Nanobody design against YjcQ

The target is the YjcQ protein: MAKDDYFKIVYVILKELYGCRKANQRIDLEAISPKRFNVEAGYLLSILEELLENGYVKGFIVKYSKTGKYVMNLEEIEITMNGIEYLQENSKMKQIYEMAKEIKDFIPGM

The starting nanobody, numbered sequentially rather than by an antibody scheme, is: DVQLQASGGGSVQAGGSLRLSCVASQNISRFPNLGWYRQVPGSQRERVALIWGGIPVYAGSVEGRFTISRDNAKNSIYLQMNNLKPEDSAVYYCRAFSGDDYWGQGTQVTVSS

Predicted structure:
């Protein structure tokens, strides 16, 4: 488990959502997709659940059924004031993101 | 290029059911994201259901009524629509994407009260 991958993913999600909020645009779900980060879908969903639980994002609901998890209203995902504050207070995350951006893309997962 | 052919639309009374199909010209197993969208004239196209990297995602307005699925062997994406309402009337488009972005031509669903 790479702790750096977790915080890079968190940073990118919040940064994308902040940009969308400033531009009054809906998020492109591919920009924050499992493929975009080269991770398993369940892992990404767990990150989204933690962001939701901590109040950094809002607008969607994770539901549980006998066959698995599913998500309602994911396109309504928004960064909150707490999420913006978290994004701006984490200079280490910002540095990590700038390094990851230089690599350009995560490689699609196997 | 991948071509998507949507079908299964039609007219139905409120409370009825329809099953939309979307057949791809190439192997859909290479697409982690497969979805159904709908549009009424004068509005933006909205997501109805999406298999998002393997996770089903739905608009809140269709929860419990619509189910998205895929069949890789048939290169097909489906949308089972139950308990249809007049507000579900729209042109429904299928989509496959993973960087590249492909759309079907649409199939009309009309629900009368």

All structures and changes in binding described here are computed predictions, and none has been checked by measurement.

1. What does I55M do to the starting design, the first baseline? Binder I55, in CDR2, rests against the target's helical residues A41 and L45. The candidate ranks far worse and is dropped. It has no reliable modelled placement, so new contacts cannot be read. Methionine is also hydrophobic, but its longer, flexible chain may fit this patch less snugly.

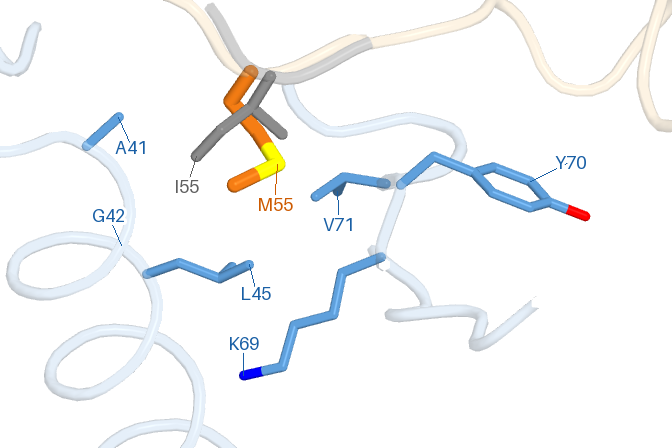
I55M near target A41 and L45, with the old side chain in gray, the new one in orange and target residues in blue. Only one of the repeated predictions is pictured each time, with dashes for its possible hydrogen bonds; the discussion ignores those that don't recur across predictions.

2. Can W52Y stand in for the CDR2 tryptophan? Binder W52 hydrogen-bonds to the backbone of target L29 and lies against L29, I32, S33, P34, L44, L48 and L74. This candidate scores far below the baseline, and its position on the target is uncertain. Tyrosine's smaller ring probably cannot fill the same largely hydrophobic pocket.

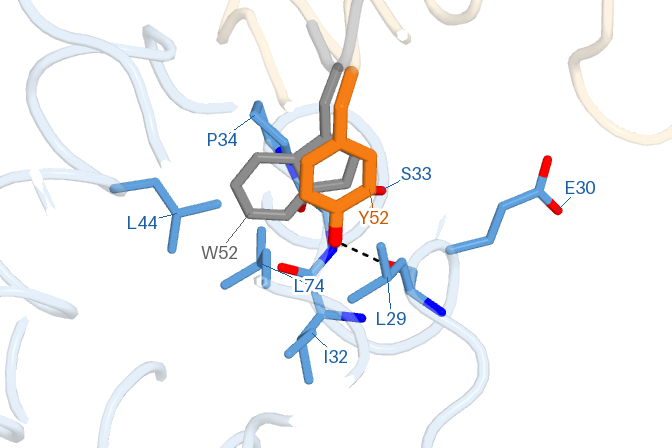
W52Y among target L29, I32, S33, P34, L44 and L74.

3. How does W52D+P56G fare? Besides that tryptophan, it replaces binder P56, which touches target Y70 and shares a backbone hydrogen bond with V71. A far weaker binder is expected, with no dependable complex to inspect. Aspartate would put a charge among leucines and glycine may loosen CDR2, though their effects cannot be separated.

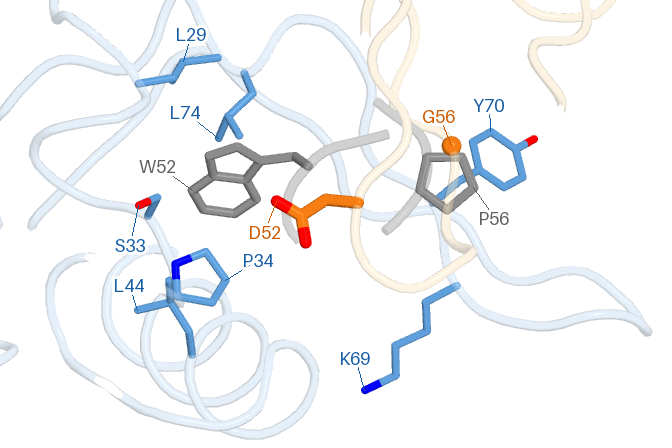
W52D+P56G laid onto the earlier design's pose, near target L29, P34, L44, Y70 and L74.

4. What comes of Y58H+F97V? Binder Y58, in CDR2, contacts target Y70 and M72 while its backbone hydrogen-bonds with those of V71 and N73. Binder F97, in CDR3, leans on target E30. The pair ranks far worse and yields no trustworthy arrangement. Both side chains shrink, so lost packing at either site could be responsible.

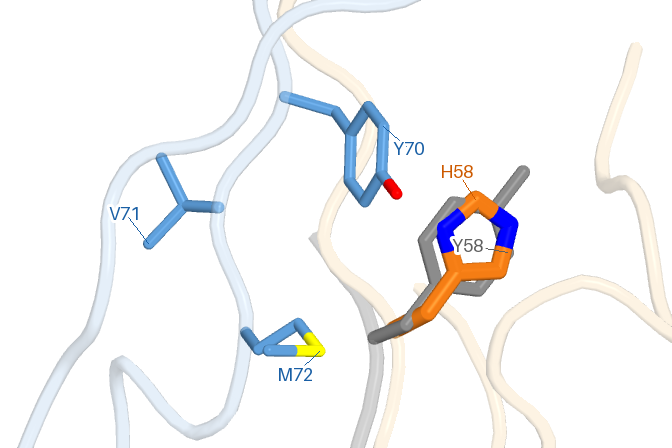
Y58H beside target Y70, V71 and M72.

5. What happens with P56F? The binder's proline sits against Y70 on a target strand and pairs its backbone with V71. The candidate ranks better and becomes the baseline. F56 keeps the backbone bond but loses the Y70 contact, and binder P32 and G99 let go of target K35 and E30, respectively. The contacts do not explain the gain; perhaps removing proline lets the backbone lie more easily along the strand.

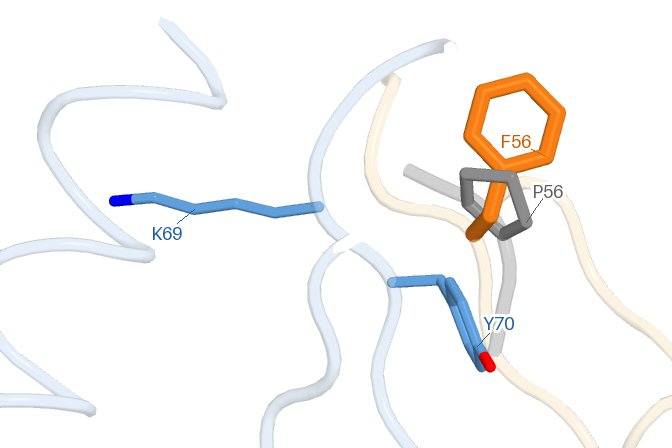
P56F next to target K69 and Y70.

6. Does the extra carbon of V57I matter? In the baseline, binder V57 of CDR2 touches target L74. The mutation scores below the baseline, so valine stays. I57 meets the same leucine and gains no new partner, leaving the decline without a clear structural cause.

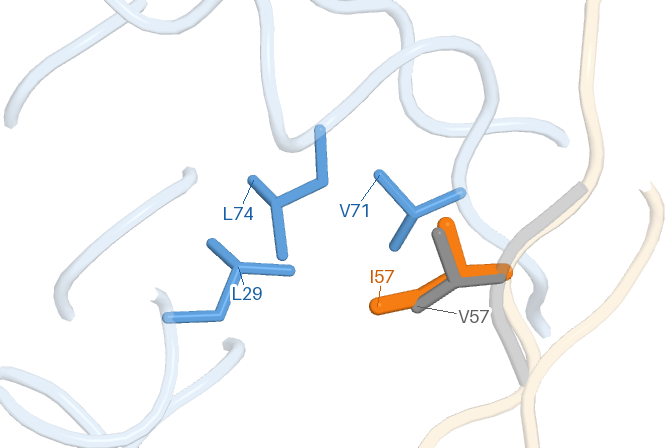
V57I near target L29, V71 and L74.

7. Where does L50D+I55V rank? In CDR2, binder L50 only grazes target L29, while I55 covers A41 and L45. It ranks far worse, and the model cannot place it with confidence. Aspartate brings a charge near a target leucine, and valine offers the helix less hydrophobic surface. Either could account for the result.

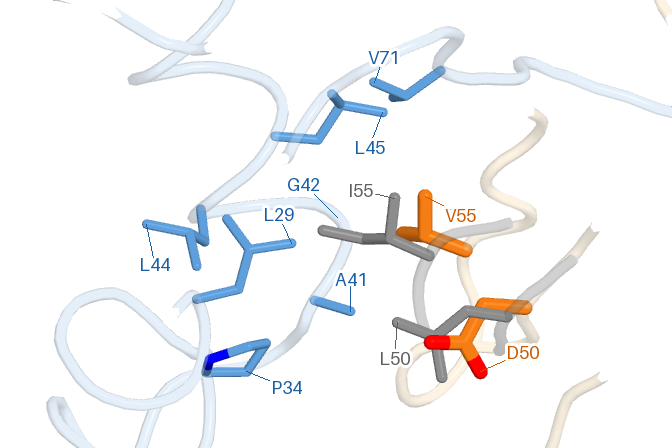
L50D+I55V near target L29, A41, L44 and L45.

8. How does F56K compare with the baseline? The only steady contact of binder F56 is its backbone hydrogen bond with target V71. The candidate is expected to be a weaker binder and is set aside. K56 keeps that bond, which points to the side chain. A positive charge may be unwelcome near target K69.

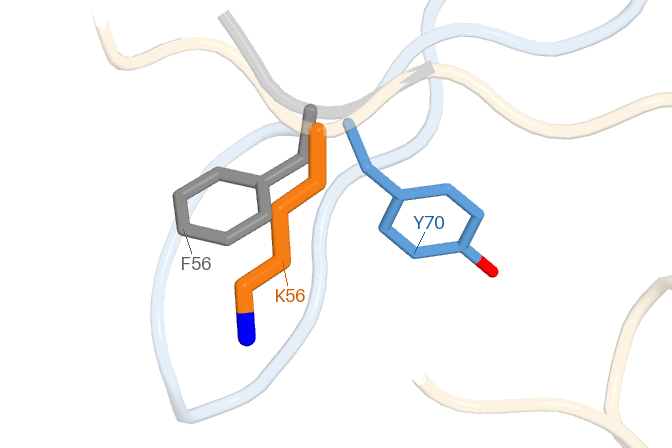
F56K beside target Y70.

9. What is the effect of S98I in CDR3? Binder S98 forms a hydrogen bond with target K35. This mutation ranks worse and is not kept. I98 still lies against the lysine but has no hydroxyl to bond with it, and the nonpolar contact seems a poor exchange.

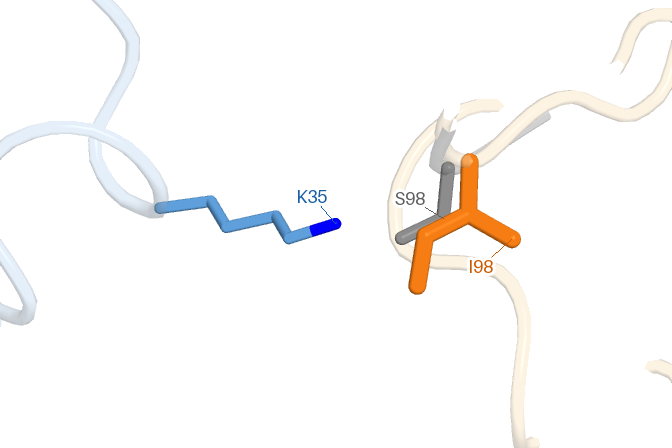
S98I beside target K35.

10. What follows from G53F+A59S? Both sites are in CDR2, where binder G53 brushes target P34 and A41, and A59 hardly reaches M72 and N73. The candidate scores above the baseline and replaces it. F53 now spreads over target S33, P34 and K35, while S59 stays marginal. Binder W52 loses its L29 backbone bond and L48 contact, and F97 leaves target E30. The new ring's packing plausibly outweighs these losses, although neither mutation is tested alone.

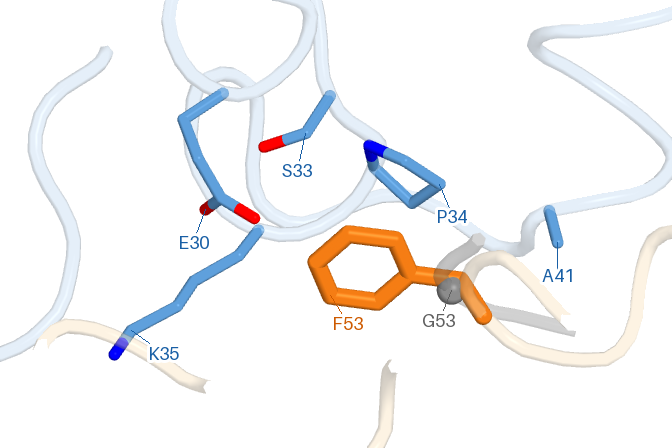
G53F near target S33, P34 and K35.

11. Does adding a hydroxyl through F53Y change anything? Binder F53 rests on target S33, P34 and K35. The candidate is expected to be a stronger binder, and it is carried forward. Y53 retains that packing and also touches and hydrogen-bonds to target E30. Binder W52 gains a bond to E30 too, and the backbone of S98 gains one to target K35. Tyrosine probably suits this spot because a glutamate lies just beyond the surface its ring covers.

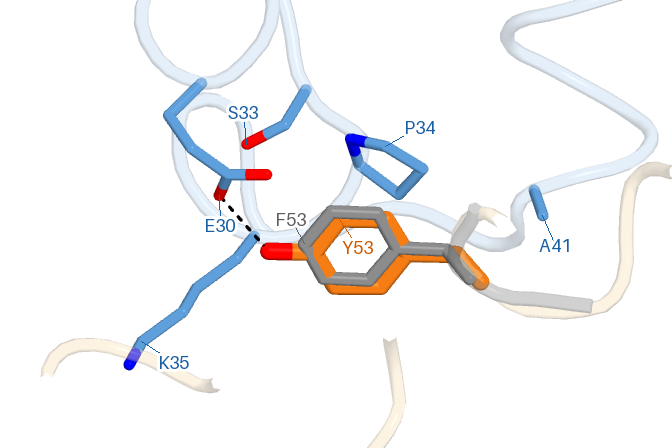
F53Y with target E30, S33, P34 and K35.

12. How does the design respond to P32Y+S59R? Binder P32, in CDR1, has no steady target contact by now, and S59 only skims M72 and N73. The pair ranks better and becomes the baseline. Y32 lies along target K35 and hydrogen-bonds to it, whereas R59 remains peripheral. Binder framework residue E63 gains a bond to target Y70, and S98 loses its backbone bond to K35. An aromatic ring with a hydroxyl suits both lysine's carbon chain and its charged tip, making Y32 the likelier, though unproven, contributor.

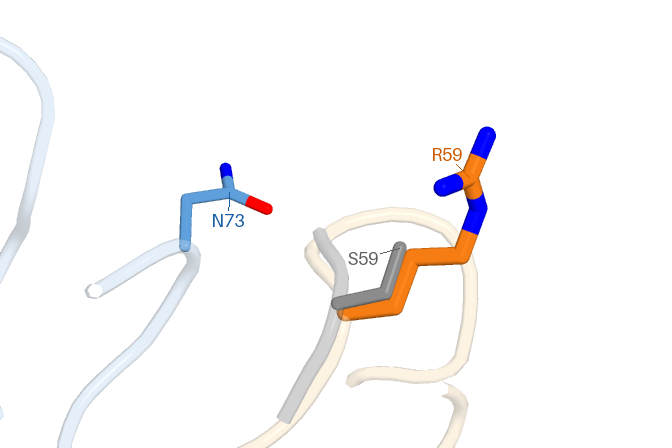
S59R beside target N73.

13. What does a hydroxyl do in F56Y? Binder F56 still engages the target through its backbone bond with V71. The candidate scores about level with the baseline, which stays in place. Y56 keeps the bond and adds contact with target Y70, but that contact apparently contributes little.

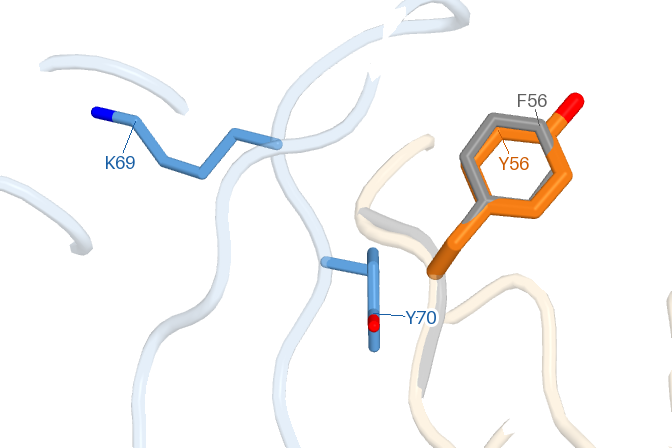
F56Y next to target K69 and Y70.

14. What about Y53G+F56I? Binder Y53 hydrogen-bonds to target E30 and covers E30, S33, P34 and K35, while F56 pairs with the V71 backbone. The result falls far below the baseline. G53 keeps only a faint touch on target A41, and binder Y32 loses its K35 bond while gaining contact with P34. I56 preserves the backbone pairing and reaches target Y70, so losing the ring at 53 is the more probable cause.

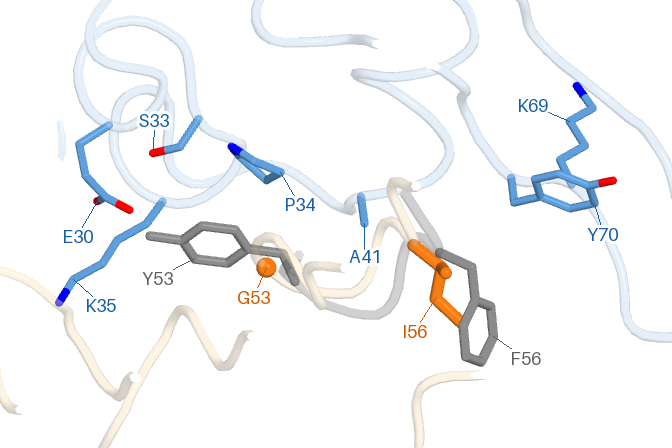
Y53G+F56I near target E30, S33, P34, K35 and Y70.

15. How do the two leucines of F56L+V57L perform? They replace binder F56, with its backbone bond to target V71, and V57, which contacts L74. The candidate ranks about the same, and the baseline is retained. L56 keeps the bond and meets target Y70, while L57 touches both V71 and L74. This stretch seems to accept some other hydrophobic shapes, though one mutation could be offsetting the other.

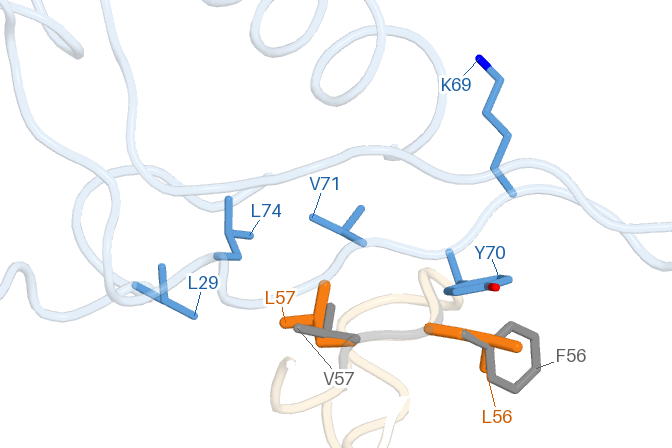
F56L+V57L near target Y70, V71 and L74.

16. Does R59Q make a difference? Binder R59 has only slight contact with target M72 and N73. Predicted binding is essentially unchanged, so arginine stays. Q59 is just as peripheral, suggesting that the positive charge matters little and fitting the idea that Y32 supplied the earlier gain.

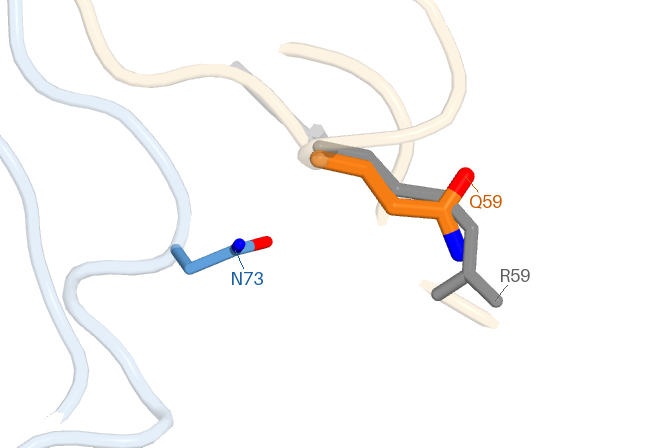
R59Q beside target N73.

17. What happens when I55Y puts a ring against the helix? Binder I55 still sits on target A41 and L45. The candidate is expected to be a far weaker binder and is discarded. Y55 keeps those partners and reaches G42 and K69, but binder W52 loses its bond to target E30 and its contact with L44. The bulky ring may nudge CDR2 out of position. As with methionine, isoleucine's shape appears hard to replace.

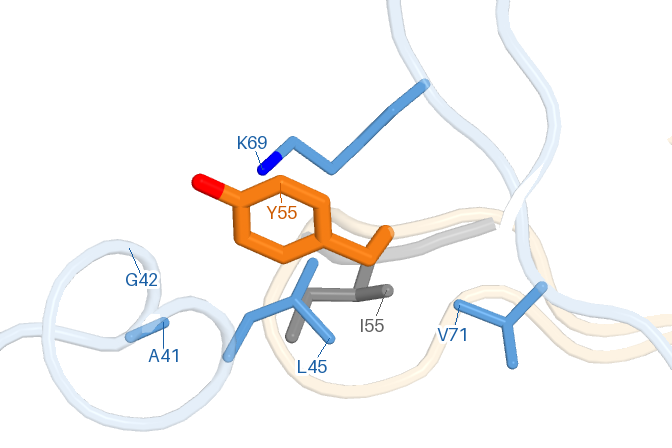
I55Y among target A41, G42, L45 and K69.

18. What results from Y53Q+Y58F? Binder Y53 bonds to target E30 and lies across E30, S33, P34 and K35; Y58 contacts Y70 and M72 and pairs with the V71 and N73 backbones. The candidate ranks far worse. F58 preserves those contacts. Q53 hydrogen-bonds to target E30 and the K35 backbone, but its packing shrinks to P34. Hydrogen bonds probably cannot replace the ring's broad coverage, although a cost from removing the Y58 hydroxyl is not excluded.

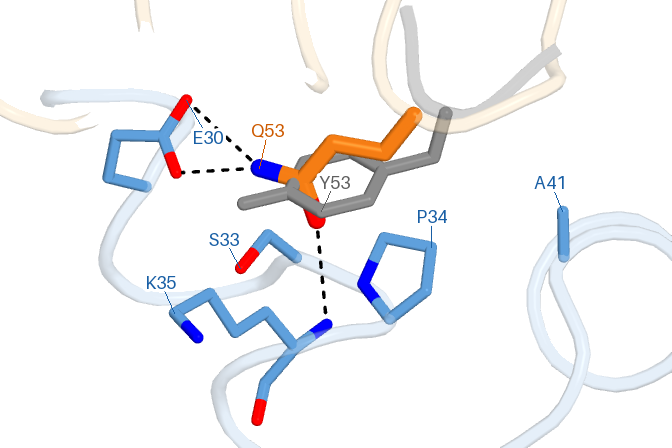
Y53Q near target E30, S33, P34 and K35.

Which design is best overall? Candidate 12, carrying P32Y+G53Y+P56F+A59R relative to the start, ranks far better than the starting nanobody and has a confidently predicted interface.

Its sequence is: DVQLQASGGGSVQAGGSLRLSCVASQNISRFYNLGWYRQVPGSQRERVALIWYGIFVYRGSVEGRFTISRDNAKNSIYLQMNNLKPEDSAVYYCRAFSGDDYWGQGTQVTVSS

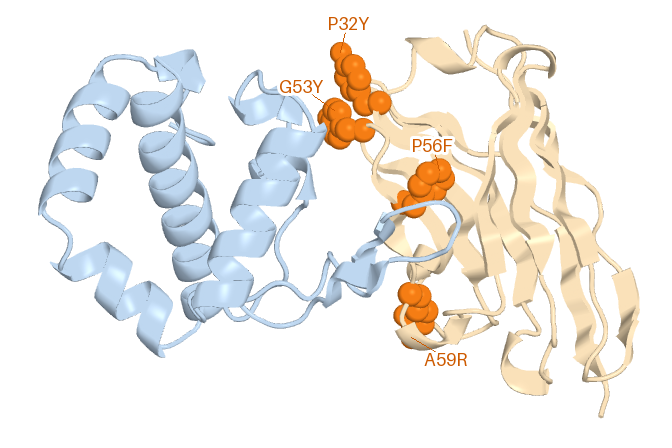
The final complex, with the target in pale blue, the binder in pale orange and side chains that differ from the start as orange spheres.

What does YjcQ want from a binder? The predictions favor an interface built around CDR2. Binder position 52 suits tryptophan, set against target L29, P34, L44 and L74, and position 55 suits isoleucine against A41 and L45. Position 53 does best with tyrosine, which covers target S33 to K35 and bonds to E30. Target K35 appears to welcome hydrogen-bonding partners, with tyrosine at binder 32 and serine rather than isoleucine at 98.

Along the target strand, the favored designs keep backbone pairing through binder 56 and 58, with phenylalanine or tyrosine at 56, valine at 57 and tyrosine at 58. Position 59 accepts arginine or glutamine alike. Binder framework residues R47 and E63 form modelled salt bridges with target E75 and K63, respectively, though neither is varied.

The predictions argue against shrinking W52, replacing I55, removing the ring at 53, or placing lysine or proline at 56 or isoleucine at 57. Aspartate at 50 or 52, histidine at 58 and valine at 97 are suspect, but appear only in paired mutations. Throughout, a snug fit seems to count for more than simply touching more of the target.